# Changes to a minibinder against a Fagaceae cystatin domain

The starting design, a 93-residue minibinder, lay with its third and fourth helices against a cystatin domain-containing protein from Fagaceae. All structures and binding effects reported here came from prediction, not measurement.

Target sequence: MKALNCFYLLSLLTLSLYATAMGGTGVFLDKGGWQPIRDVKDPFIQTLGWISVTQHNKRTGPPLSFVEVFKADIRKDKGTYYRVDLTAKDRLVSKKYQAIILELEEGLDLMSFTPLGR

Starting binder sequence: ERERRREKREEFIELLERFLELLERDENGGSSFSPEDYEELFEAARELAEDSDDEDLLYMARAFGRLAYKYQDSPDGLRPVKKLLREFLRFLR

In silico complex, binder last:
Amino acid sequence: MKALNCFYLLSLLTLSLYATAMGGTGVFLDKGGWQPIRDVKDPFIQTLGWISVTQHNKRTGPPLSFVEVFKADIRKDKGTYYRVDLTAKDRLVSKKYQAIILELEEGLDLMSFTPLGR
Amino acid sequence: ERERRREKREEFIELLERFLELLERDENGGSSFSPEDYEELFEAARELAEDSDDEDLLYMARAFGRLAYKYQDSPDGLRPVKKLLREFLRFLR
């Protein structure tokens, strides 16, 4: 967790410095609270995408086949949330989705899974 | 066939449970995680997944190895690995 948190903290520091140059750290922190994750290819982030698809598949059909995460954000506000944009195949067609995952003490819970487009 | 796949899935679950148990023991004992110390377990999981023809098992075995390698030098890096292992077990059970 601290290794992932170190990346998160470095990202927050970078964004804070950028936001200060743009006129306000407080305003940046209030922009919905989502901070970008720089290393989208991190195996933890990619695996979050896979878990999101597998939890989605258990709740609904037809099953999707995970391909990759291409964008991710983190939010710490009364819990830790991840927001991942991912590609998954619906039968033979690649489609894009956004998942929001809540980090729990003993696991992860898929909060939402929505299409981004056709 | 179907019975063979079920046996492979059950064997994979047992490997993940054993690895999670070892990670929790090492964390409580103050040991640092080293993938080389668990290499035999990684190889067993990978071989089992490959023999199963199960794409989900294969993904989990490969992700497991990547996570372990990425987080091997982090003082608290084992927490992300343990959470993902618990999710893998939840998926399989």

The site centred on a target helix bearing Pro43, Phe44, Thr47, Trp50, Ile51 and Thr54, with acidic residues nearby. Binder Asp56, Tyr59, Met60, Phe88 and Phe91 gathered around target Trp50, while binder Leu67, Tyr71, Pro80 and Leu84 met target Phe44. Each design was made from, and compared with, the current lead, initially this starting sequence.

Design 1. R25K/Y59F/R66Q changed Arg25, away from the interface in helix 1, and two helix 3 residues: Tyr59, against target Trp50 and Phe66, and Arg66, against target Pro43. The variant was predicted to bind about as well as the starting design, which remained the lead. Phe59 added target Thr47 and Gln66 still met Pro43, so neither the hydroxyl nor the charge seemed essential.

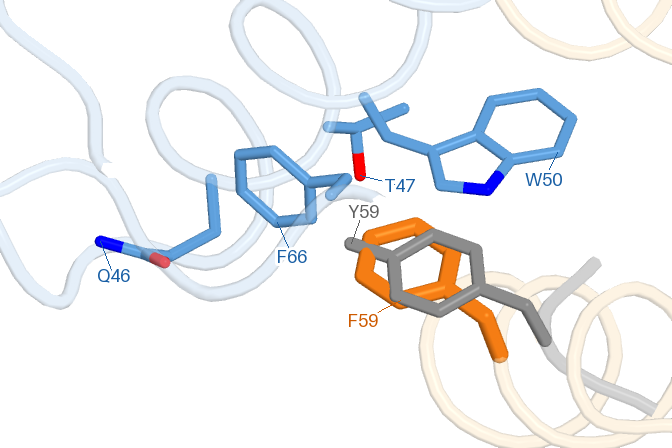
Y59F with target Gln46, Thr47, Trp50 and Phe66; close-ups show old side chains in gray, new ones in orange and target residues in blue. Only one of the repeated predictions is pictured each time, with dashes for its possible hydrogen bonds; the text goes by what most predictions agree on, which may be fewer bonds.

Design 2. Y59F/R66Q/P80T combined the same helix 3 changes with replacement of Pro80, which touched target Phe44 from helix 4. Together they strengthened predicted binding, and all were carried forward as the current lead. Phe59 again reached target Thr47, Thr80 kept Phe44, and binder Asp56 gained a hydrogen bond to Trp50. Binder Lys70, Tyr71 and Lys83 lost some contacts with target acids. Comparison with design 1 pointed to Thr80, perhaps through relaxing the helix, although the designs also differed at position 25.

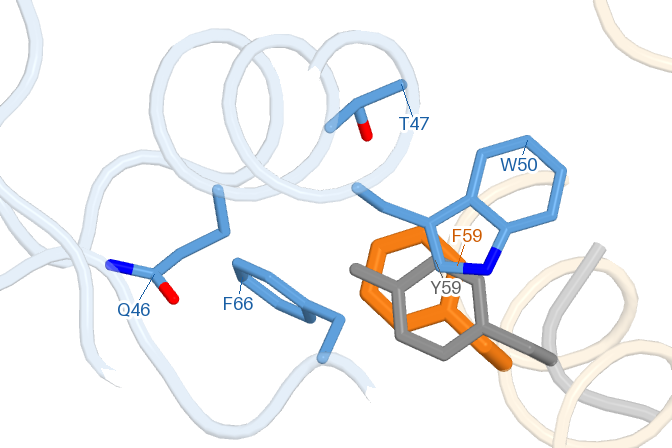
Y59F with target Gln46, Thr47, Trp50 and Phe66.

Design 3. D76S/F88I/F91D altered helix 4, where Asp76 had no lasting contact, Phe88 lay on target Thr47 and Trp50, and Phe91 on Trp50 and Thr54. The variant was predicted to associate far less readily than the current lead. Ile88 touched target Trp50 and Ile51, while Asp91 left Trp50 and hydrogen-bonded to Gln55. The new contacts probably could not replace two aromatic rings.

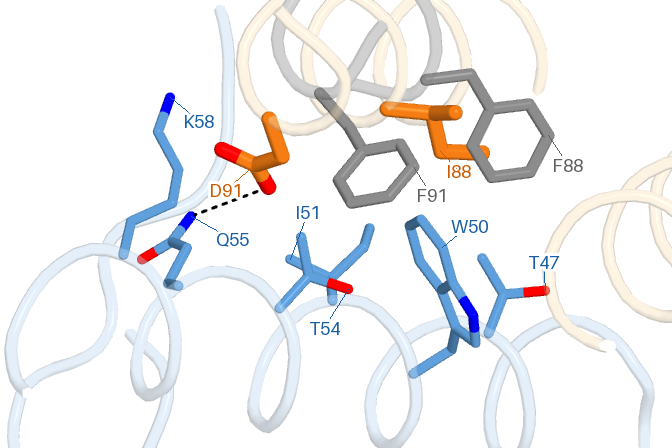
F88I and F91D with target Thr47, Trp50, Ile51, Thr54, Gln55 and Lys58.

Design 4. E55D/F59L/D76N changed Glu55 in helix 3, hydrogen-bonded to target Ser65, along with Phe59 beside target Trp50 and the non-contacting Asp76. This form was modelled to grip the target far less tightly. The binder shifted, the shorter Asp55 lost Ser65, and Leu59 kept Trp50 and Phe66 but lost Thr47. Reduced reach at either position may have contributed.

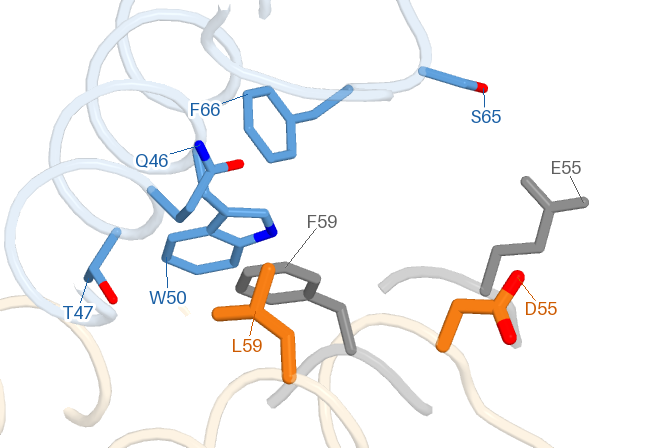
E55D and F59L with target Gln46, Thr47, Trp50, Ser65 and Phe66.

Design 5. D56E/Y71L/F91A replaced Asp56, hydrogen-bonded to target Trp50, Tyr71, which grazed target Phe44, and Phe91, on target Trp50 and Thr54. Predicted binding decreased. Glu56 lost the hydrogen bond, Leu71 made no lasting contact, Ala91 touched only Trp50, and binder Leu84 lost target Thr47. The cost may have been spread across these losses.

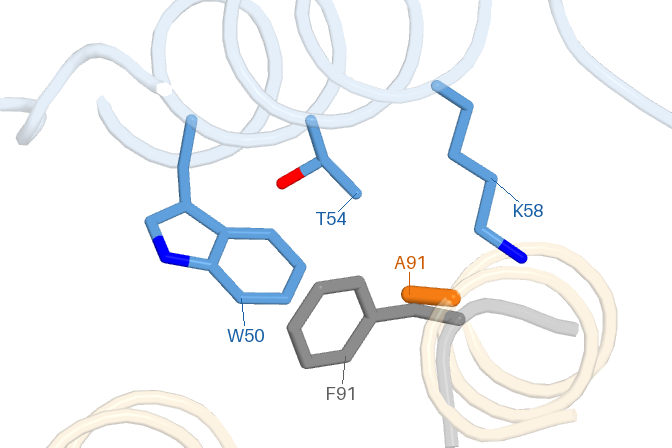
F91A with target Trp50, Thr54 and Lys58.

Design 6. F59L/K83R/F88P changed both phenylalanines on target Thr47 and Trp50, plus Lys83 in helix 4, which formed a salt bridge with target Glu103 and a hydrogen bond to the Leu104 backbone. The variant was a far worse predicted binder, with no reliable placement on the target. Proline lacks a backbone hydrogen-bond donor and probably distorted helix 4, while the loss of both rings obscured any effect of Arg83.

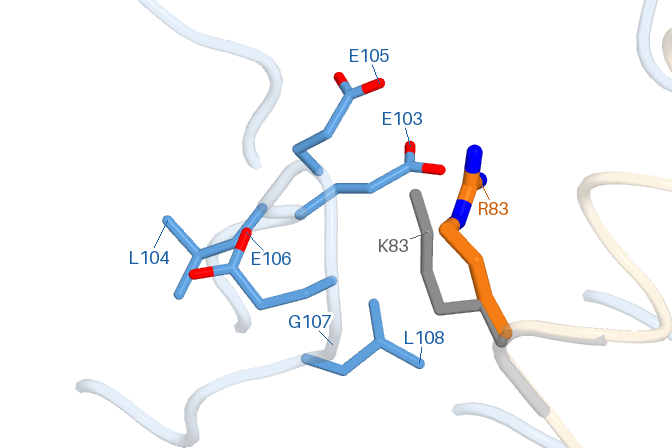
K83R, with the variant laid onto the earlier design's pose, beside target residues Glu103 to Leu108.

Design 7. F59L/R90Y changed Phe59, on target Thr47, Trp50 and Phe66, and Arg90 in helix 4, whose backbone hydrogen-bonded to target Lys58. The changes greatly weakened predicted binding, leaving the binder's position uncertain. Leu59 had now appeared in three poor designs, suggesting a need for the ring, though Tyr90 could also have contributed.

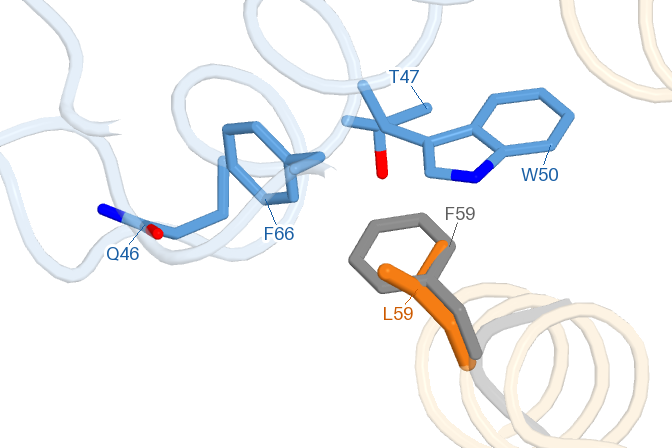
F59L with target Gln46, Thr47, Trp50 and Phe66.

Design 8. E55R/K70E reversed two charges in helix 3, where Glu55 bonded to target Ser65 and Lys70, in the current lead, paired with target Asp42. The variant was expected to associate less readily. Arg55 preserved the hydrogen bond, but Glu70 put a negative charge near Asp42, making repulsion the likelier cause.

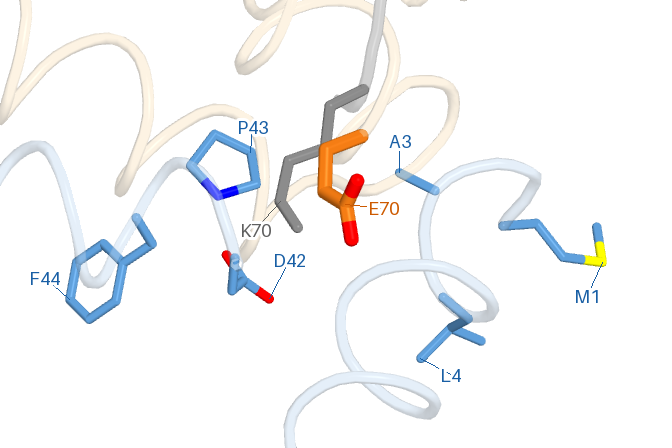
K70E with target Met1, Ala3, Leu4, Asp42, Pro43 and Phe44.

Design 9. L84A/F88P changed neighbours on one face of helix 4, Leu84 against target Phe44 and Thr47, and Phe88 against Thr47 and Trp50. The predicted grip was far looser, and no dependable binding arrangement emerged. The changes removed central hydrophobic bulk, and proline may again have disrupted the helix.

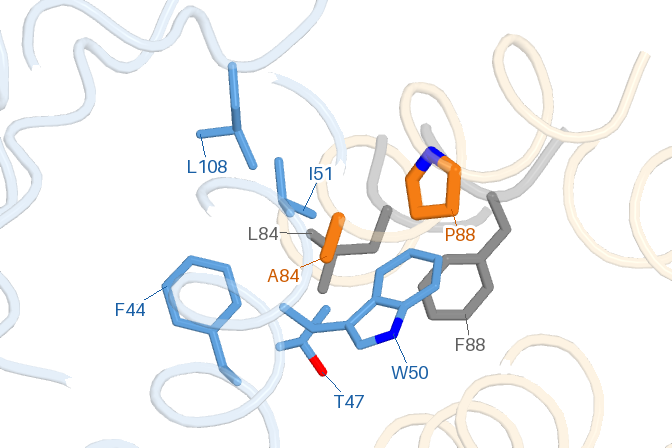
L84A and F88P with target Phe44, Thr47, Trp50, Ile51 and Leu108.

Design 10. F59I/Q66R changed Phe59, spanning target Thr47, Trp50 and Phe66, and returned Gln66, on target Pro43, to arginine. The result was a large decrease in predicted binding. Arg66 still touched Pro43, but Ile59 retained only Trp50. Arginine had served in the starting design, so the likelier cause was isoleucine, which branches near the backbone and lacks a ring's broad face.

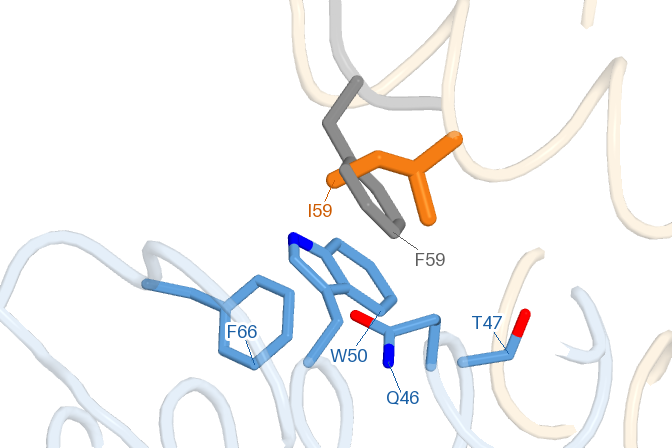
F59I with target Gln46, Thr47, Trp50 and Phe66.

Design 11. M60I/P75N changed Met60, touching target Trp50 from helix 3, and Pro75, which had no stable contact from helix 4. The variant was about as good a predicted binder as the current lead and was not carried forward. Ile60 still met Trp50, suggesting that either hydrophobic side chain sufficed here.

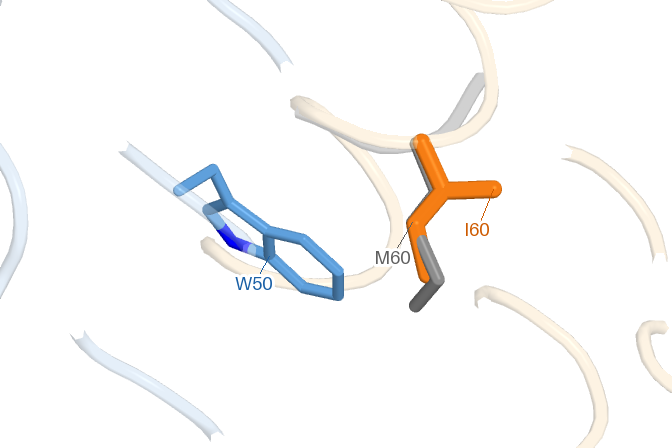
M60I with target Trp50.

Design 12. L67F/L84T/E87D changed Leu67, on target Pro43 and Phe44, Leu84, on Phe44 and Thr47, and Glu87 in helix 4. Glu87 rested on target Ile51 and Leu108 and hydrogen-bonded to Gln55 and the Leu108 backbone. The changes sharply weakened predicted binding, and the complex could not be modelled with confidence. Crowding by Phe67, the polarity of Thr84 and the shorter reach of Asp87 were all plausible causes.

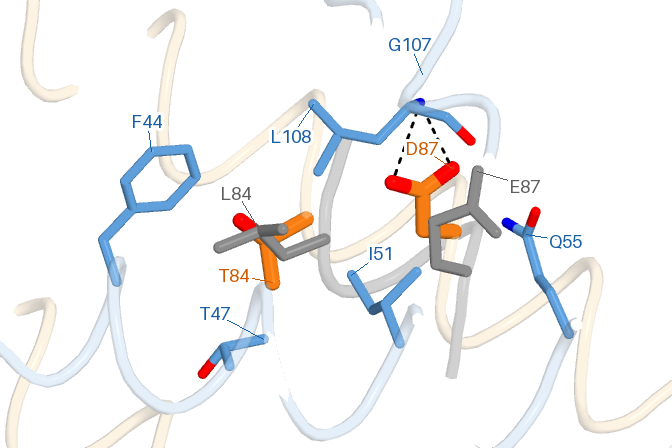
L84T and E87D with target Phe44, Thr47, Ile51, Gln55, Gly107 and Leu108.

Design 13. Q66M/L67Q/L84G changed Gln66, on target Pro43, and both leucines flanking target Phe44. The variant was predicted to associate much less readily. The binder shifted and Gly84 lost contact, although Met66 kept Pro43 and Gln67 added hydrogen bonds to target Thr47 and the Pro43 backbone. Binder Lys70 and Tyr71 also regained polar contacts. These apparently did not offset the lost leucine packing, and glycine may have loosened helix 4.

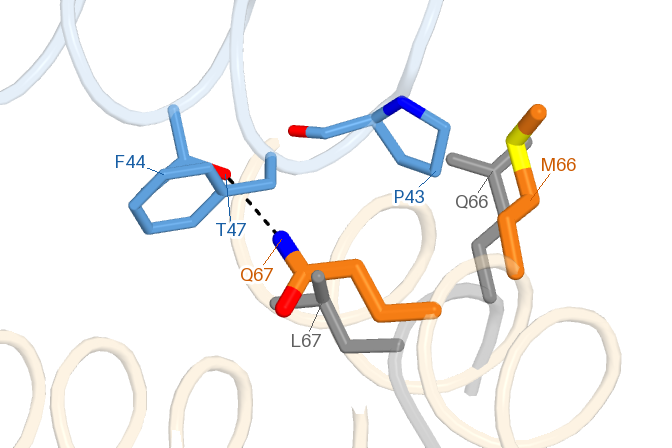
Q66M and L67Q with target Pro43, Phe44 and Thr47.

Design 14. R90Q/F91E changed Arg90, linked through its backbone to target Lys58, and Phe91, on target Trp50 and Thr54. This form was computed to hold the target far less tightly. Yet both residues kept those contacts, and Glu91 added a salt bridge to Lys58. The contacts alone did not explain the drop, but a carboxylate was probably a poor substitute for a ring beside tryptophan.

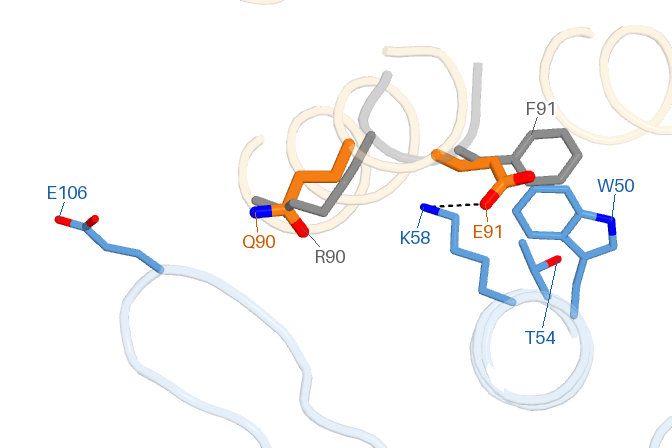
R90Q and F91E with target Trp50, Thr54, Lys58 and Glu106.

Design 15. D56F/E87Y/R90K replaced three hydrogen-bonding residues: Asp56 at target Trp50, Glu87 at target Gln55 and Leu108, and Arg90 at target Lys58. Predicted binding fell steeply, with no convincing docked position. Bulky rings in place of the two acids may have broken hydrogen bonds and crowded the interface, and the effect of Lys90 could not be separated.

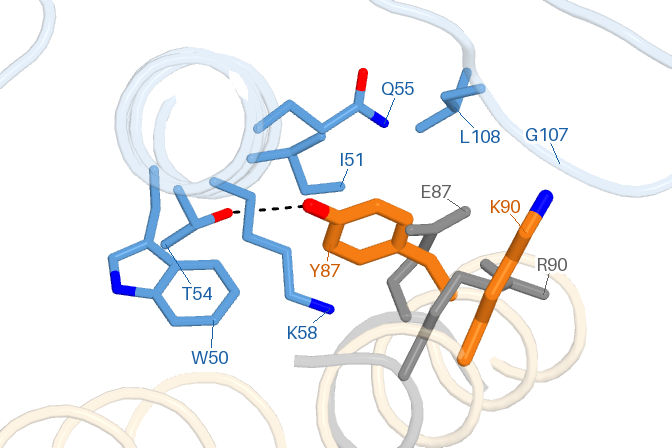
E87Y and R90K with target Trp50, Ile51, Thr54, Gln55, Lys58, Gly107 and Leu108.

Design 16. D76L/E87R changed the non-contacting Asp76 and Glu87, which bridged target Gln55 and the Leu108 backbone. The variant was a much poorer predicted binder. Leu76 stayed clear of the target, while Arg87 touched Ile51 and Gln55 without the hydrogen bonds, and binder Lys83 lost target Gly107. The site appeared to need a hydrogen-bond acceptor of glutamate's length, which arginine could not supply.

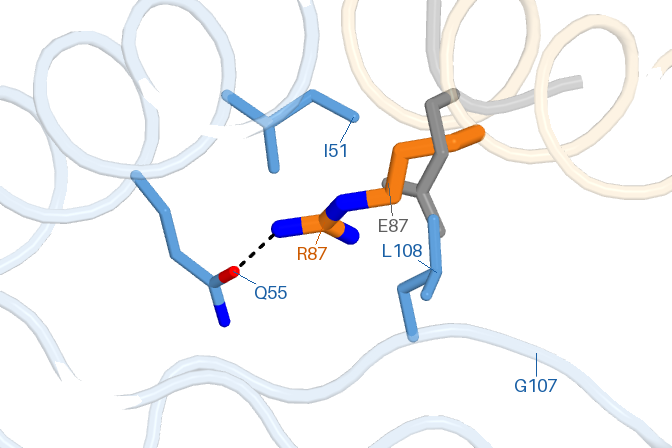
E87R with target Ile51, Gln55, Gly107 and Leu108.

Design 17. L67D/Y71R/F91S changed Leu67, on target Pro43 and Phe44, Tyr71, at the edge of Phe44, and Phe91, on target Trp50 and Thr54. The changes greatly weakened modelled binding. Arg71 formed a salt bridge with target Asp42, but Asp67 gave up its packing and sat near that same acid. Ser91 only brushed the target, and binder Asp56 lost its hydrogen bond to Trp50. Repulsion and lost hydrophobic contact probably outweighed the new bridge.

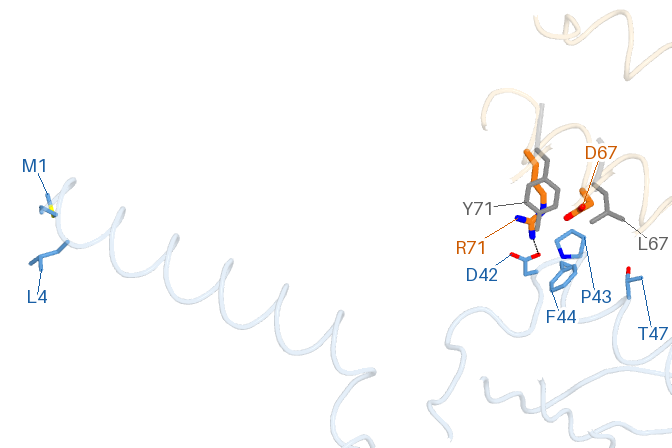
L67D and Y71R with target Met1, Leu4, Asp42, Pro43, Phe44 and Thr47.

Design 18. S74V/K83L changed Ser74, a loop residue without lasting contact, and Lys83, which engaged target Glu103, Leu104 and Gly107. The variant was predicted to associate about as readily, and the current lead stayed. Leu83 lay against target Gly107 and Leu108, so nonpolar packing may have compensated for the lost salt bridge and hydrogen bond.

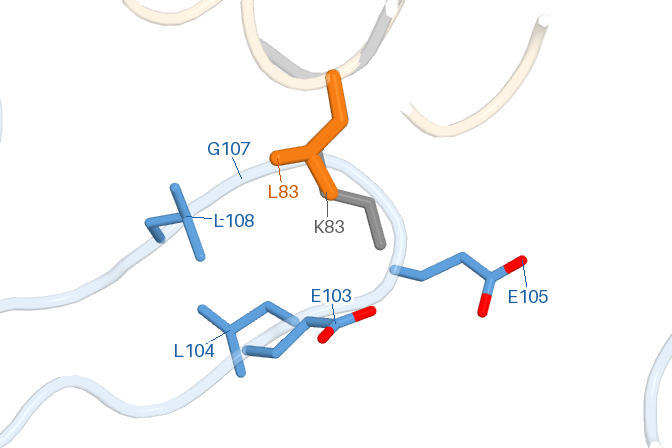
K83L, with the old binder laid onto the new pose, beside target Glu103, Leu104, Glu105, Gly107 and Leu108.

Design 19. L20I/R90K changed Leu20, off the interface in helix 1, and Arg90, whose backbone bonded to target Lys58. This form was predicted to grip the target more tightly and became the current lead. Ile20 made no contact, and Lys90 only skimmed target Lys58, Glu106 and Gly107. Elsewhere, binder Lys70 regained its salt bridge to target Asp39, while Tyr71 hydrogen-bonded to Asp42 and packed against Phe44. The benefit may therefore have been indirect, and neither change could be credited alone.

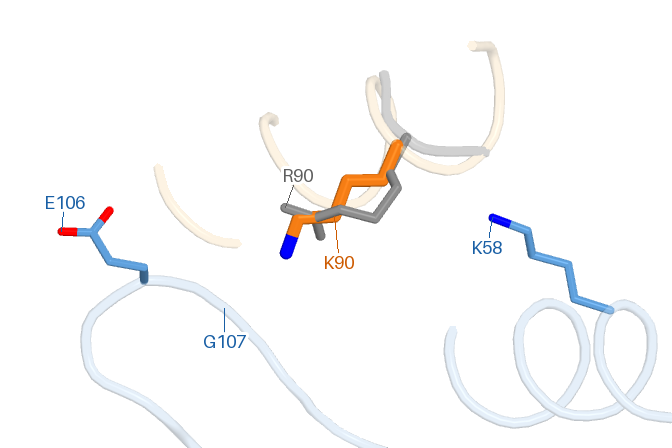
R90K with target Lys58, Glu106 and Gly107.

Design 19 was the best overall. It carried L20I/Y59F/R66Q/P80T/R90K and had a confidently modelled interface, with stronger predicted binding than the starting design.

Final binder sequence: ERERRREKREEFIELLERFIELLERDENGGSSFSPEDYEELFEAARELAEDSDDEDLLFMARAFGQLAYKYQDSPDGLRTVKKLLREFLKFLR

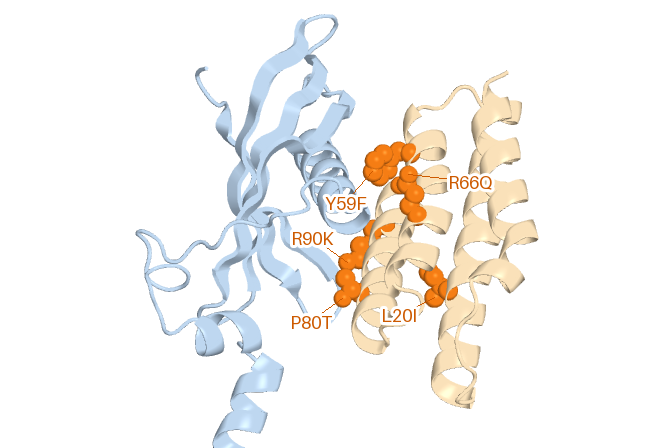
The final complex, with the target in pale blue, the binder in pale orange and side chains that differ from the start as orange spheres.

The predictions favored hydrophobic cover along the target helix, though most changes were tested in combination. Around target Trp50, that meant aromatic rings at binder positions 59, 88 and 91, with methionine or isoleucine at 60. Around target Phe44, it meant Leu67 and Leu84, with Thr80 alongside. The favored polar contacts joined binder Asp56 to target Trp50, binder Glu87 to target Gln55 and the Leu108 backbone, and binder Lys70 and Tyr71 to the acidic patch at target Asp39 and Asp42. Binder position 83 accepted lysine or leucine.

The predictions argued against shrinking the central rings and leucines, replacing Glu87, placing acids near target Asp42, and putting proline or glycine in the middle of helix 4. New hydrogen bonds and salt bridges did not rescue predicted binding in designs that gave up the central hydrophobic side chains.